Biochemist: The target is a bacterial VOC domain-containing protein, and a phenylalanine on one of its strands stands out, contacted by two helices of a 79-residue minibinder.

The target sequence is MIKIKDIAFTGYPVTDLAKARHFYENILGLTAKVYSEEEACSTGDEKGWIEYELPSGTFAITNVAPDWKPSTSGPSIALEVADINSALQDLKKNDVPIALEPFESPVCFFAVILDPDKNSVILHQRKTTHPDYTD

The starting binder is GMTKQELLQEAFRRQFEGDEDDVELYAPPEHAEAFRSTVRRYKRAKKRGFSRRVADALDDALARAVMALQNSEFRVRFR

This is the structural model for those sequences.
């Protein structure tokens, strides 16, 4: 039947690309894919498709599809962090809206933050020593 | 008093470590049930052991359930 090979990318719609890039690159520390000089001009501050490569895949943001609208309640990316409390301190210094402060589950800590368009981003920290965690 | 988030954290702890009946959650029915059912799923997963996939799915469900309750009017009574 259909054979899915991989997740090619996960994308978020944004409106103001410059503000979104500042959030994902300068505040969250993601590294944008380097484009050729010609491609860099086409991905200027007004319209574009920006890709961030992570160890396990590609996360992208774009404002080129006007009918694709940001949402707080849509699908969410969860980004694994080493220390969620340190991350939250830095986010608060940068005035990032915190929709949910660190909440503890048996297997993790997680928080929910909002990007400039109020897309939800989950910050997640797995507990590596929790007795109930099998992996 | 406790913040809304602190109340939900305690509600989770009591239901997970004890019994759903130890927590009376007064909220819109769909939000209250989403929270209670998610805690039941954590309890079942604990009995089998948490795989990474199950843990991640439950953490996502919990985040959404807690957000829904925080954005609603709710009260909690602990027994």
């Amino acid at each position: 039947m259909i054979k899915i090979k991989d997740i090619a990318f996960t994308g978020y719609p944004v409106t103001d690309l410059a503000k979104a890039r500042h959030f994902y690159e300068n505040i969250l520390g993601l590294t944008a894919k380097v484009y050729s000089e010609e491609e860099a001009c086409s991905t200027g501050d007004e319209k574009g498709w920006i890709e961030y490569e992570l160890p396990s895949g590609t996360f992208a943001i774009t404002n080129v599809a006007p009918d694709w609208k940001p949402s707080t309640s849509g699908p969410s990316i969860a980004l694994e962090v080493a220390d969620i409390n340190s991350a939250l301190q830095d986010l608060k210094k940068n005035d990032v809206p915190i929709a949910l402060e660190p909440f503890e589950s048996p297997v993790c800590f997680f928080a929910v933050i909002l990007d400039p368009d109020k897309n939800s981003v989950i910050l997640h920290q797995r507990k590596t020593t929790h007795p109930d965690y099998t992996d | 008093g406790m913040t809304k988030q602190e109340l939900l954290q305690e509600a989770f702890r009591r239901q997970f470590e004890g019994d759903e009946d130890d927590v009376e959650l007064y909220a819109p029915p769909e939000h209250a049930e989403a929270f209670r059912s998610t805690v039941r799923r954590y309890k079942r997963a604990k009995k089998r052991g948490f795989s990474r996939r199950v843990a991640d799915a439950l953490d996502d469900a919990l985040a959404r359930a807690v957000m829904a309750l925080q954005n609603s009017e709710f009260r909690v009574r602990f027994r």

Structural biologist: That is target F103, near the mostly nonpolar L100, P106, V107 and F110. All structures and outcomes here come from computation, not from experimental measurement.

Biochemist: What does Y42F do in binder helix 2?

Structural biologist: The modelled interface is essentially unchanged. Either ring rests against target S105 and P106, so the hydroxyl seems dispensable in this setting. We keep the starting design.

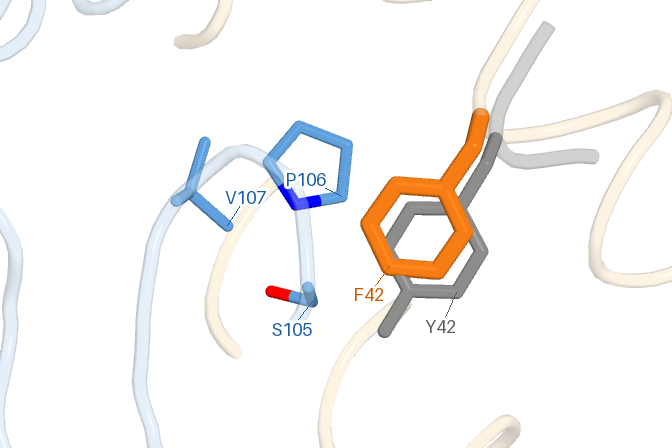
Y42F near target S105, P106 and V107, with the old side chain gray, the new one orange and target residues blue. Dashes in these pictures mark polar contacts in a single prediction; only those that persist from model to model count as bonds in the text.

Biochemist: And R64K, in helix 3?

Structural biologist: That swap is computed to be favorable. Lysine keeps the hydrogen bond to target S76 and gives up arginine's bond to the G74 backbone, so the contacts do not explain the gain. This becomes the best design so far.

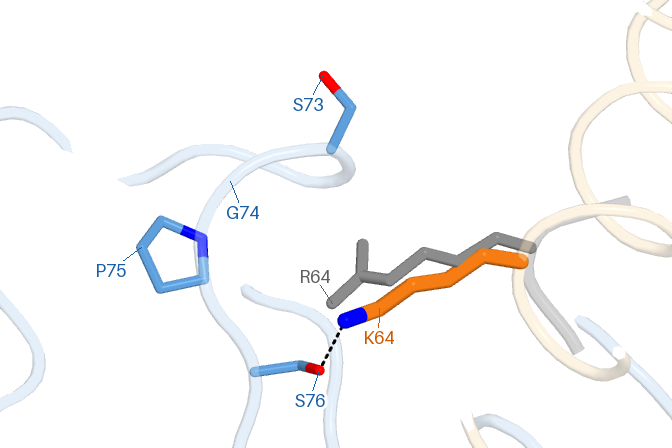
R64K beside target G74, P75 and S76.

Biochemist: What about F50R, in the loop before helix 3?

Structural biologist: The modelled interface improves, and we carry R50 forward. The phenyl ring's contacts with target P106 and V107 disappear, while the main chain still bonds to T134. Binder F16 now reaches target D132 and Y133, and the Y42 backbone bonds to Y133. The benefit may come from this resettling of the target's tail.

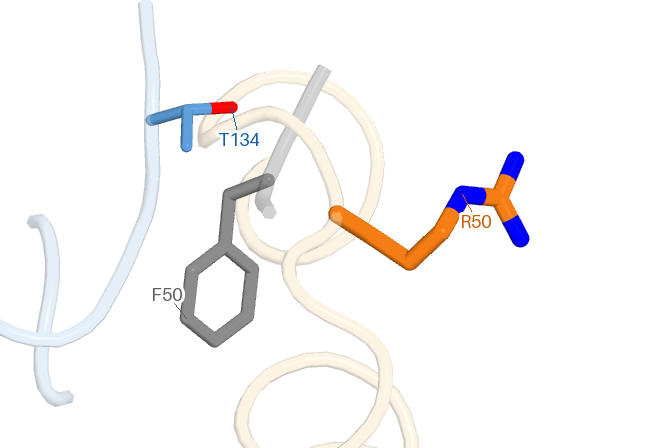
F50R near target T134, with the old binder laid onto the new pose.

Biochemist: Binder R52 lies near another positive charge, target R126. How does R52M fare?

Structural biologist: It is computed to be unfavorable. Methionine still touches target V107 and H130, but loses the hydrogen bond to the V107 backbone and the contact with R126. Those losses apparently outweigh any relief from repulsion.

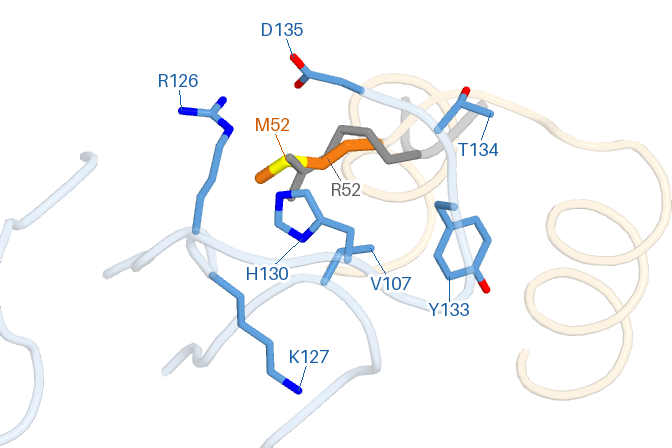
R52M among target V107, R126, H130 and T134.

Biochemist: And K46L, in helix 2?

Structural biologist: The modelled interface deteriorates sharply. Lysine forms a salt bridge with target D132 and lies against Y133. Leucine contacts P106 and V107 instead, and binder F16 also loses the tail. The charge pair probably helps hold that segment.

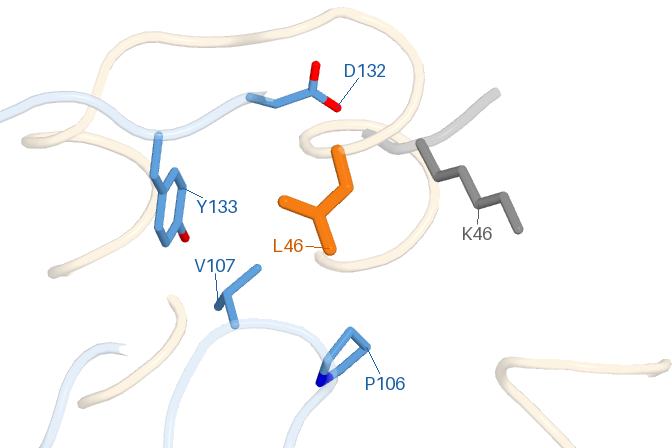
K46L with target P106, V107, D132 and Y133.

Biochemist: What happens with F12N+L62F, in helices 1 and 3?

Structural biologist: The pair is computed to be unfavorable. N12 trades contact with target P106 for F103 and a bond to the E104 backbone. F62 keeps F103 and F110 and adds S105, while binder Q5 loses its backbone bonds to target E101 and P102. Neither swap can be blamed separately.

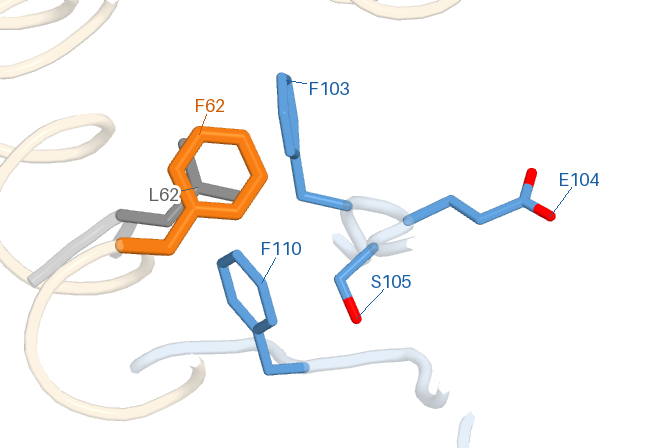
L62F, from the F12N+L62F mutant, beside target F103, S105 and F110.

Biochemist: Does Q70W, in helix 3, change anything?

Structural biologist: The result is about level with the best design so far, which stays. Glutamine only grazes target A99 and L100. Tryptophan settles against L100, but binder Q5 and L8 lose target F103, perhaps cancelling the gain.

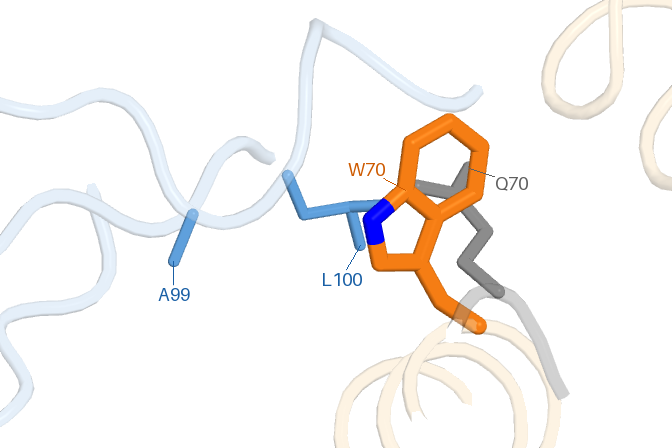
Q70W next to target A99 and L100.

Biochemist: How about Y42Q+M67I?

Structural biologist: This mutant is computed to be strongly unfavorable. Q42 only brushes target S105, P106 and Y133, where tyrosine makes firm contact, and binder F16 loses the tail. I67, in helix 3, meets target L100 and V112 as methionine does. That points toward the missing ring, without isolating it.

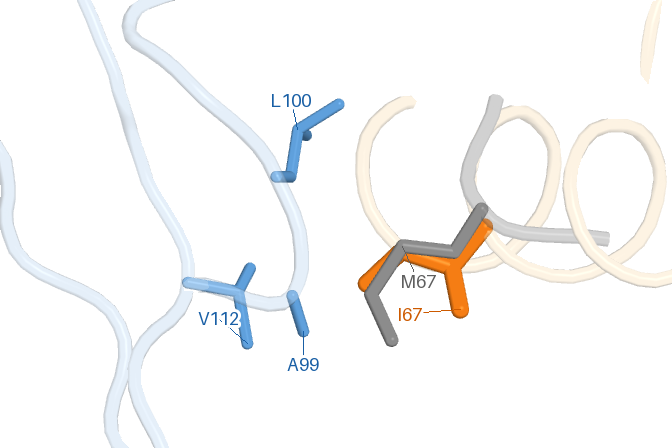
M67I, from the Y42Q+M67I mutant, near target L100 and V112.

Biochemist: And R50P+R53M, around the start of helix 3?

Structural biologist: Here the modelled interface deteriorates markedly. P50 touches target Y133, but the main-chain bonds to T134 vanish. Proline lacks an amide hydrogen and restricts the backbone, which could explain that. R53 only skims target D135 and M53 has no lasting contact, though its share remains uncertain.

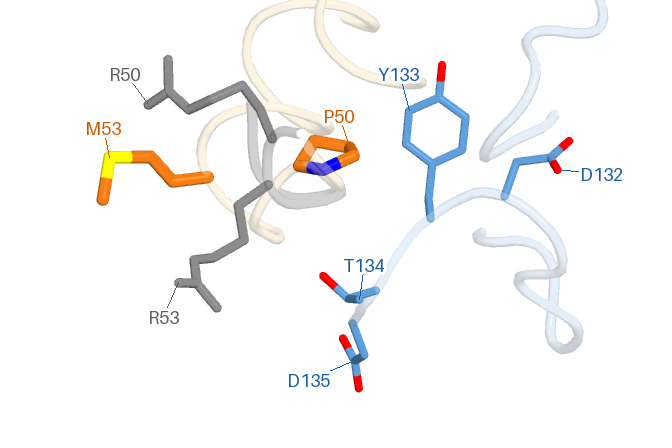
R50P+R53M beside target D132, Y133, T134 and D135.

Biochemist: What comes of R53N+D56L, both in helix 3?

Structural biologist: The computed effect is neutral, so neither is kept. L56 lies against target V107 and R126, which aspartate hardly reaches in the best design so far. N53 loses the faint contact with target D135, and binder S51 its bond there, so gains and losses may balance.

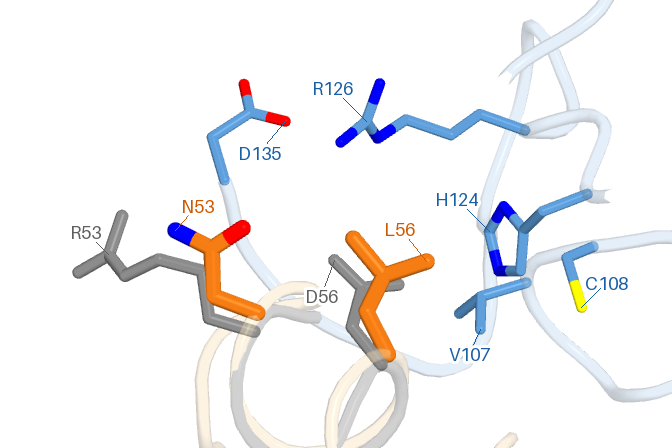
R53N+D56L with target V107, R126 and D135.

Biochemist: And Q5F+S51E, in helix 1 and the loop?

Structural biologist: The modelled interface holds steady, and we leave both behind. F5 replaces hydrogen bonds to the backbone of target E101 and P102 with broader contact from L100 to F103. E51 likewise touches target D135 without serine's bond. Packing may be compensating for the lost bonds.

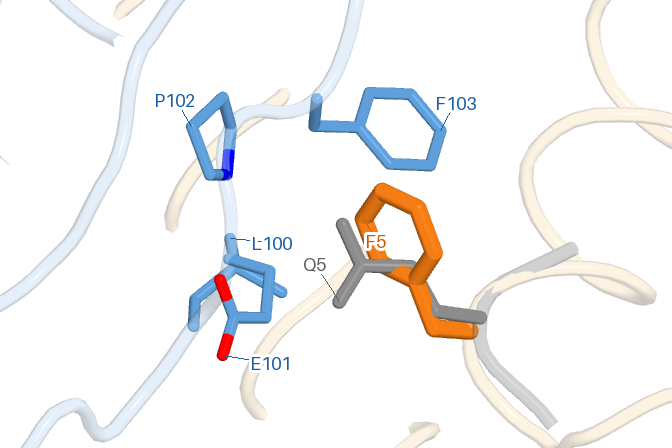
Q5F, from the Q5F+S51E mutant, along target L100 to F103.

Biochemist: What does L62D do?

Structural biologist: It is computed to be highly unfavorable. Leucine contacts both target F103 and F110, whereas aspartate keeps only F110, and binder Q5 and L8 lose F103 too. A carboxylate is probably costly to strip of water beside these rings.

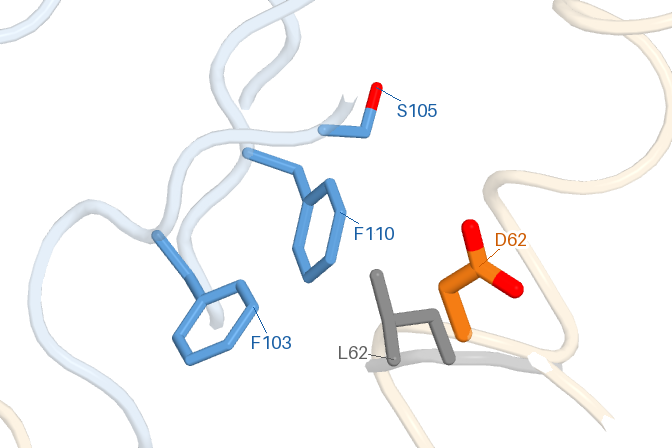
L62D by target F103, S105 and F110.

Biochemist: And F12Y?

Structural biologist: The modelled interface deteriorates. Tyrosine keeps target P106 and adds F103, but binder L8 loses F103 and F16 loses target Y133. Accommodating the hydroxyl may disturb its neighbors along helix 1.

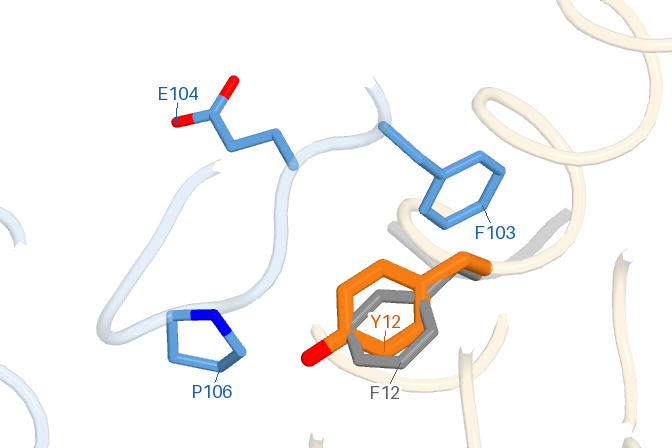
F12Y near target F103, E104 and P106.

Biochemist: How does R52P turn out?

Structural biologist: Proline there is computed to be unfavorable. Of arginine's contacts with target V107, R126, H130 and T134, only a slight touch on H130 survives. Binder R50 also loses its bonds to T134, suggesting that proline upsets the local backbone pairing.

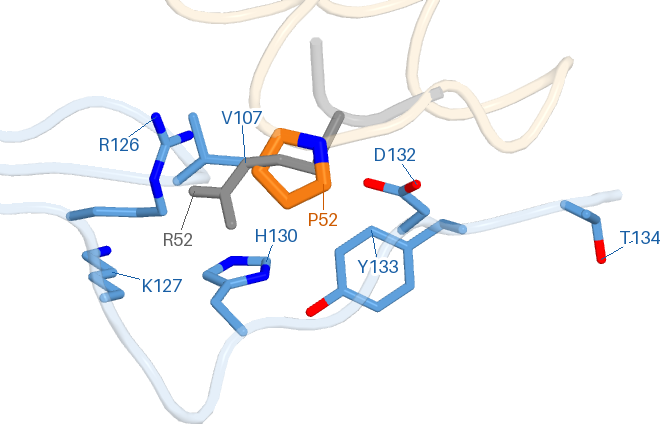
R52P with target V107, R126, H130 and T134.

Biochemist: What about Y42E+L62F?

Structural biologist: The modelled interface deteriorates greatly. E42 keeps only target P106, losing S105 and Y133, and binder F16 and A45 also let go of Y133. F62 again adds target S105 to F103 and F110. Losing the ring at 42 is a plausible cause, but L62F may contribute.

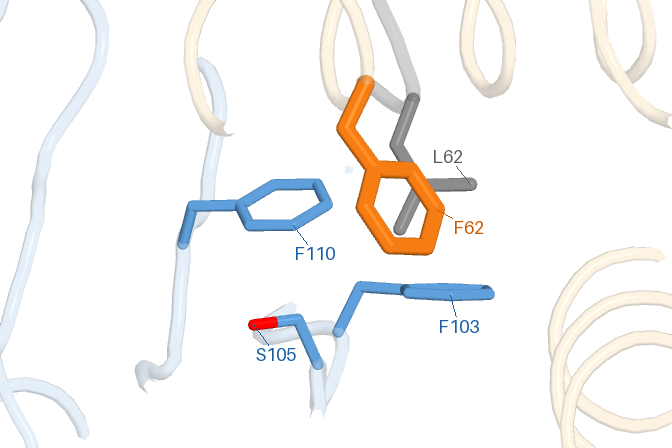
L62F, from the Y42E+L62F mutant, against target F103, S105 and F110.

Biochemist: And D56E+D60E, in helix 3?

Structural biologist: Together they are computed to be favorable, giving a new best design so far. Both aspartates sit at the edge of contact. E56 forms a salt bridge with target R126 and meets H124, despite the nearby negative E80. E60 bonds to the target's S76 backbone and touches I122. An extra methylene seems to supply the reach, though we cannot divide the credit.

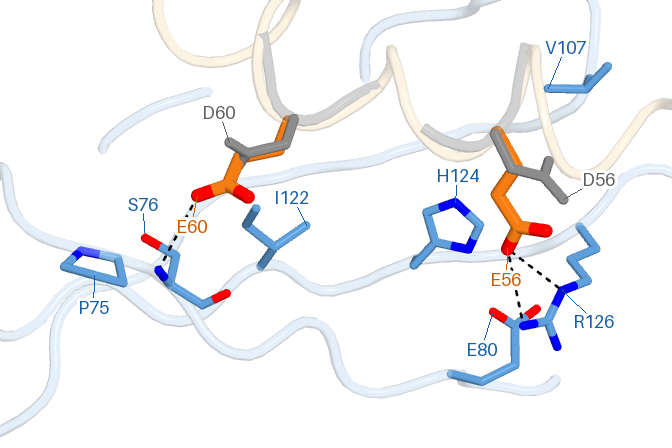
D56E+D60E among target S76, E80, I122, H124 and R126.

Biochemist: What does Y42H do to that design?

Structural biologist: It is computed to be very unfavorable. Histidine hydrogen-bonds to target Y133 but leaves S105 and P106, and binder D59 loses its bond to target H124. A smaller, more polar ring seems a poor substitute over the proline.

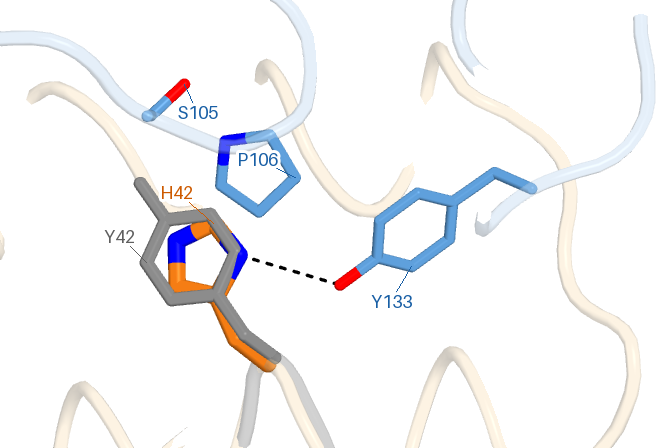
Y42H near target S105, P106 and Y133.

Biochemist: And Y42F+A55R?

Structural biologist: The modelled interface deteriorates severely. F42 keeps target S105 and P106 but loses the backbone bond to Y133. In helix 3, alanine touches target V107 and Y133, while arginine keeps only V107, and binder F16 and K46 lose contact with target D132. Arginine may crowd out the tail. However, Y42F was neutral only before the tail resettled, so it could share the blame.

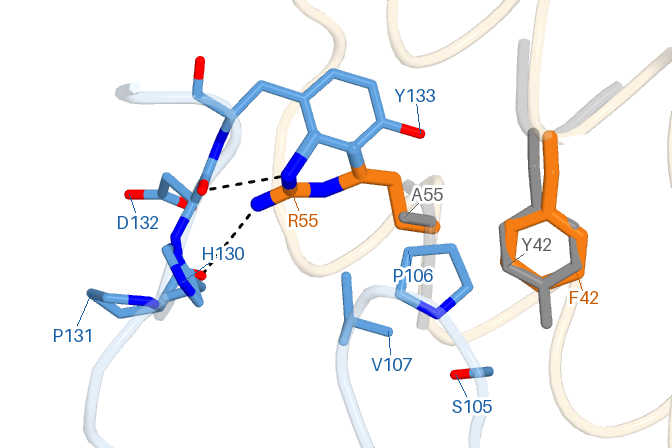
Y42F+A55R with target P106, V107, D132 and Y133.

Biochemist: Which design is best overall?

Structural biologist: The one carrying F50R+D56E+D60E+R64K. It is computed to be far more favorable than the start, and its interface is predicted with confidence.

Its sequence is GMTKQELLQEAFRRQFEGDEDDVELYAPPEHAEAFRSTVRRYKRAKKRGRSRRVAEALDEALAKAVMALQNSEFRVRFR

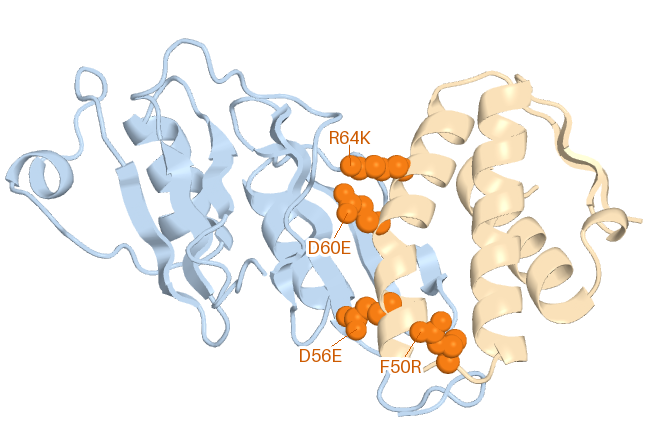
The whole final complex, with the target pale blue, the binder pale orange and the side chains that differ from the start as orange spheres.

Biochemist: So what does this target want from a binder?

Structural biologist: The predictions favor nonpolar cover for its hydrophobic patch: binder L62 against target F103 and F110, F12 on P106, and a large aromatic ring at 42 over S105 and P106. Binder L8, V66 and M67 extend that cover in the model.

For the target's tail, they favor K46 paired with D132, arginine over phenylalanine at 50, arginine at 52, and a loop backbone able to bond to T134. Alanine at 55 may leave room for target Y133. Along helix 3, they favor glutamates at 56 and 60 together, reaching target R126 and S76, and lysine at 64.

They argue against aspartate at 62, tyrosine at 12, leucine at 46, histidine at 42, and methionine or proline at 52. Proline at 50, glutamine or glutamate at 42, and arginine at 55 are also suspect, though seen only in double mutants. Added nonpolar bulk at 5, 56 or 70 brings no predicted gain in these mutants.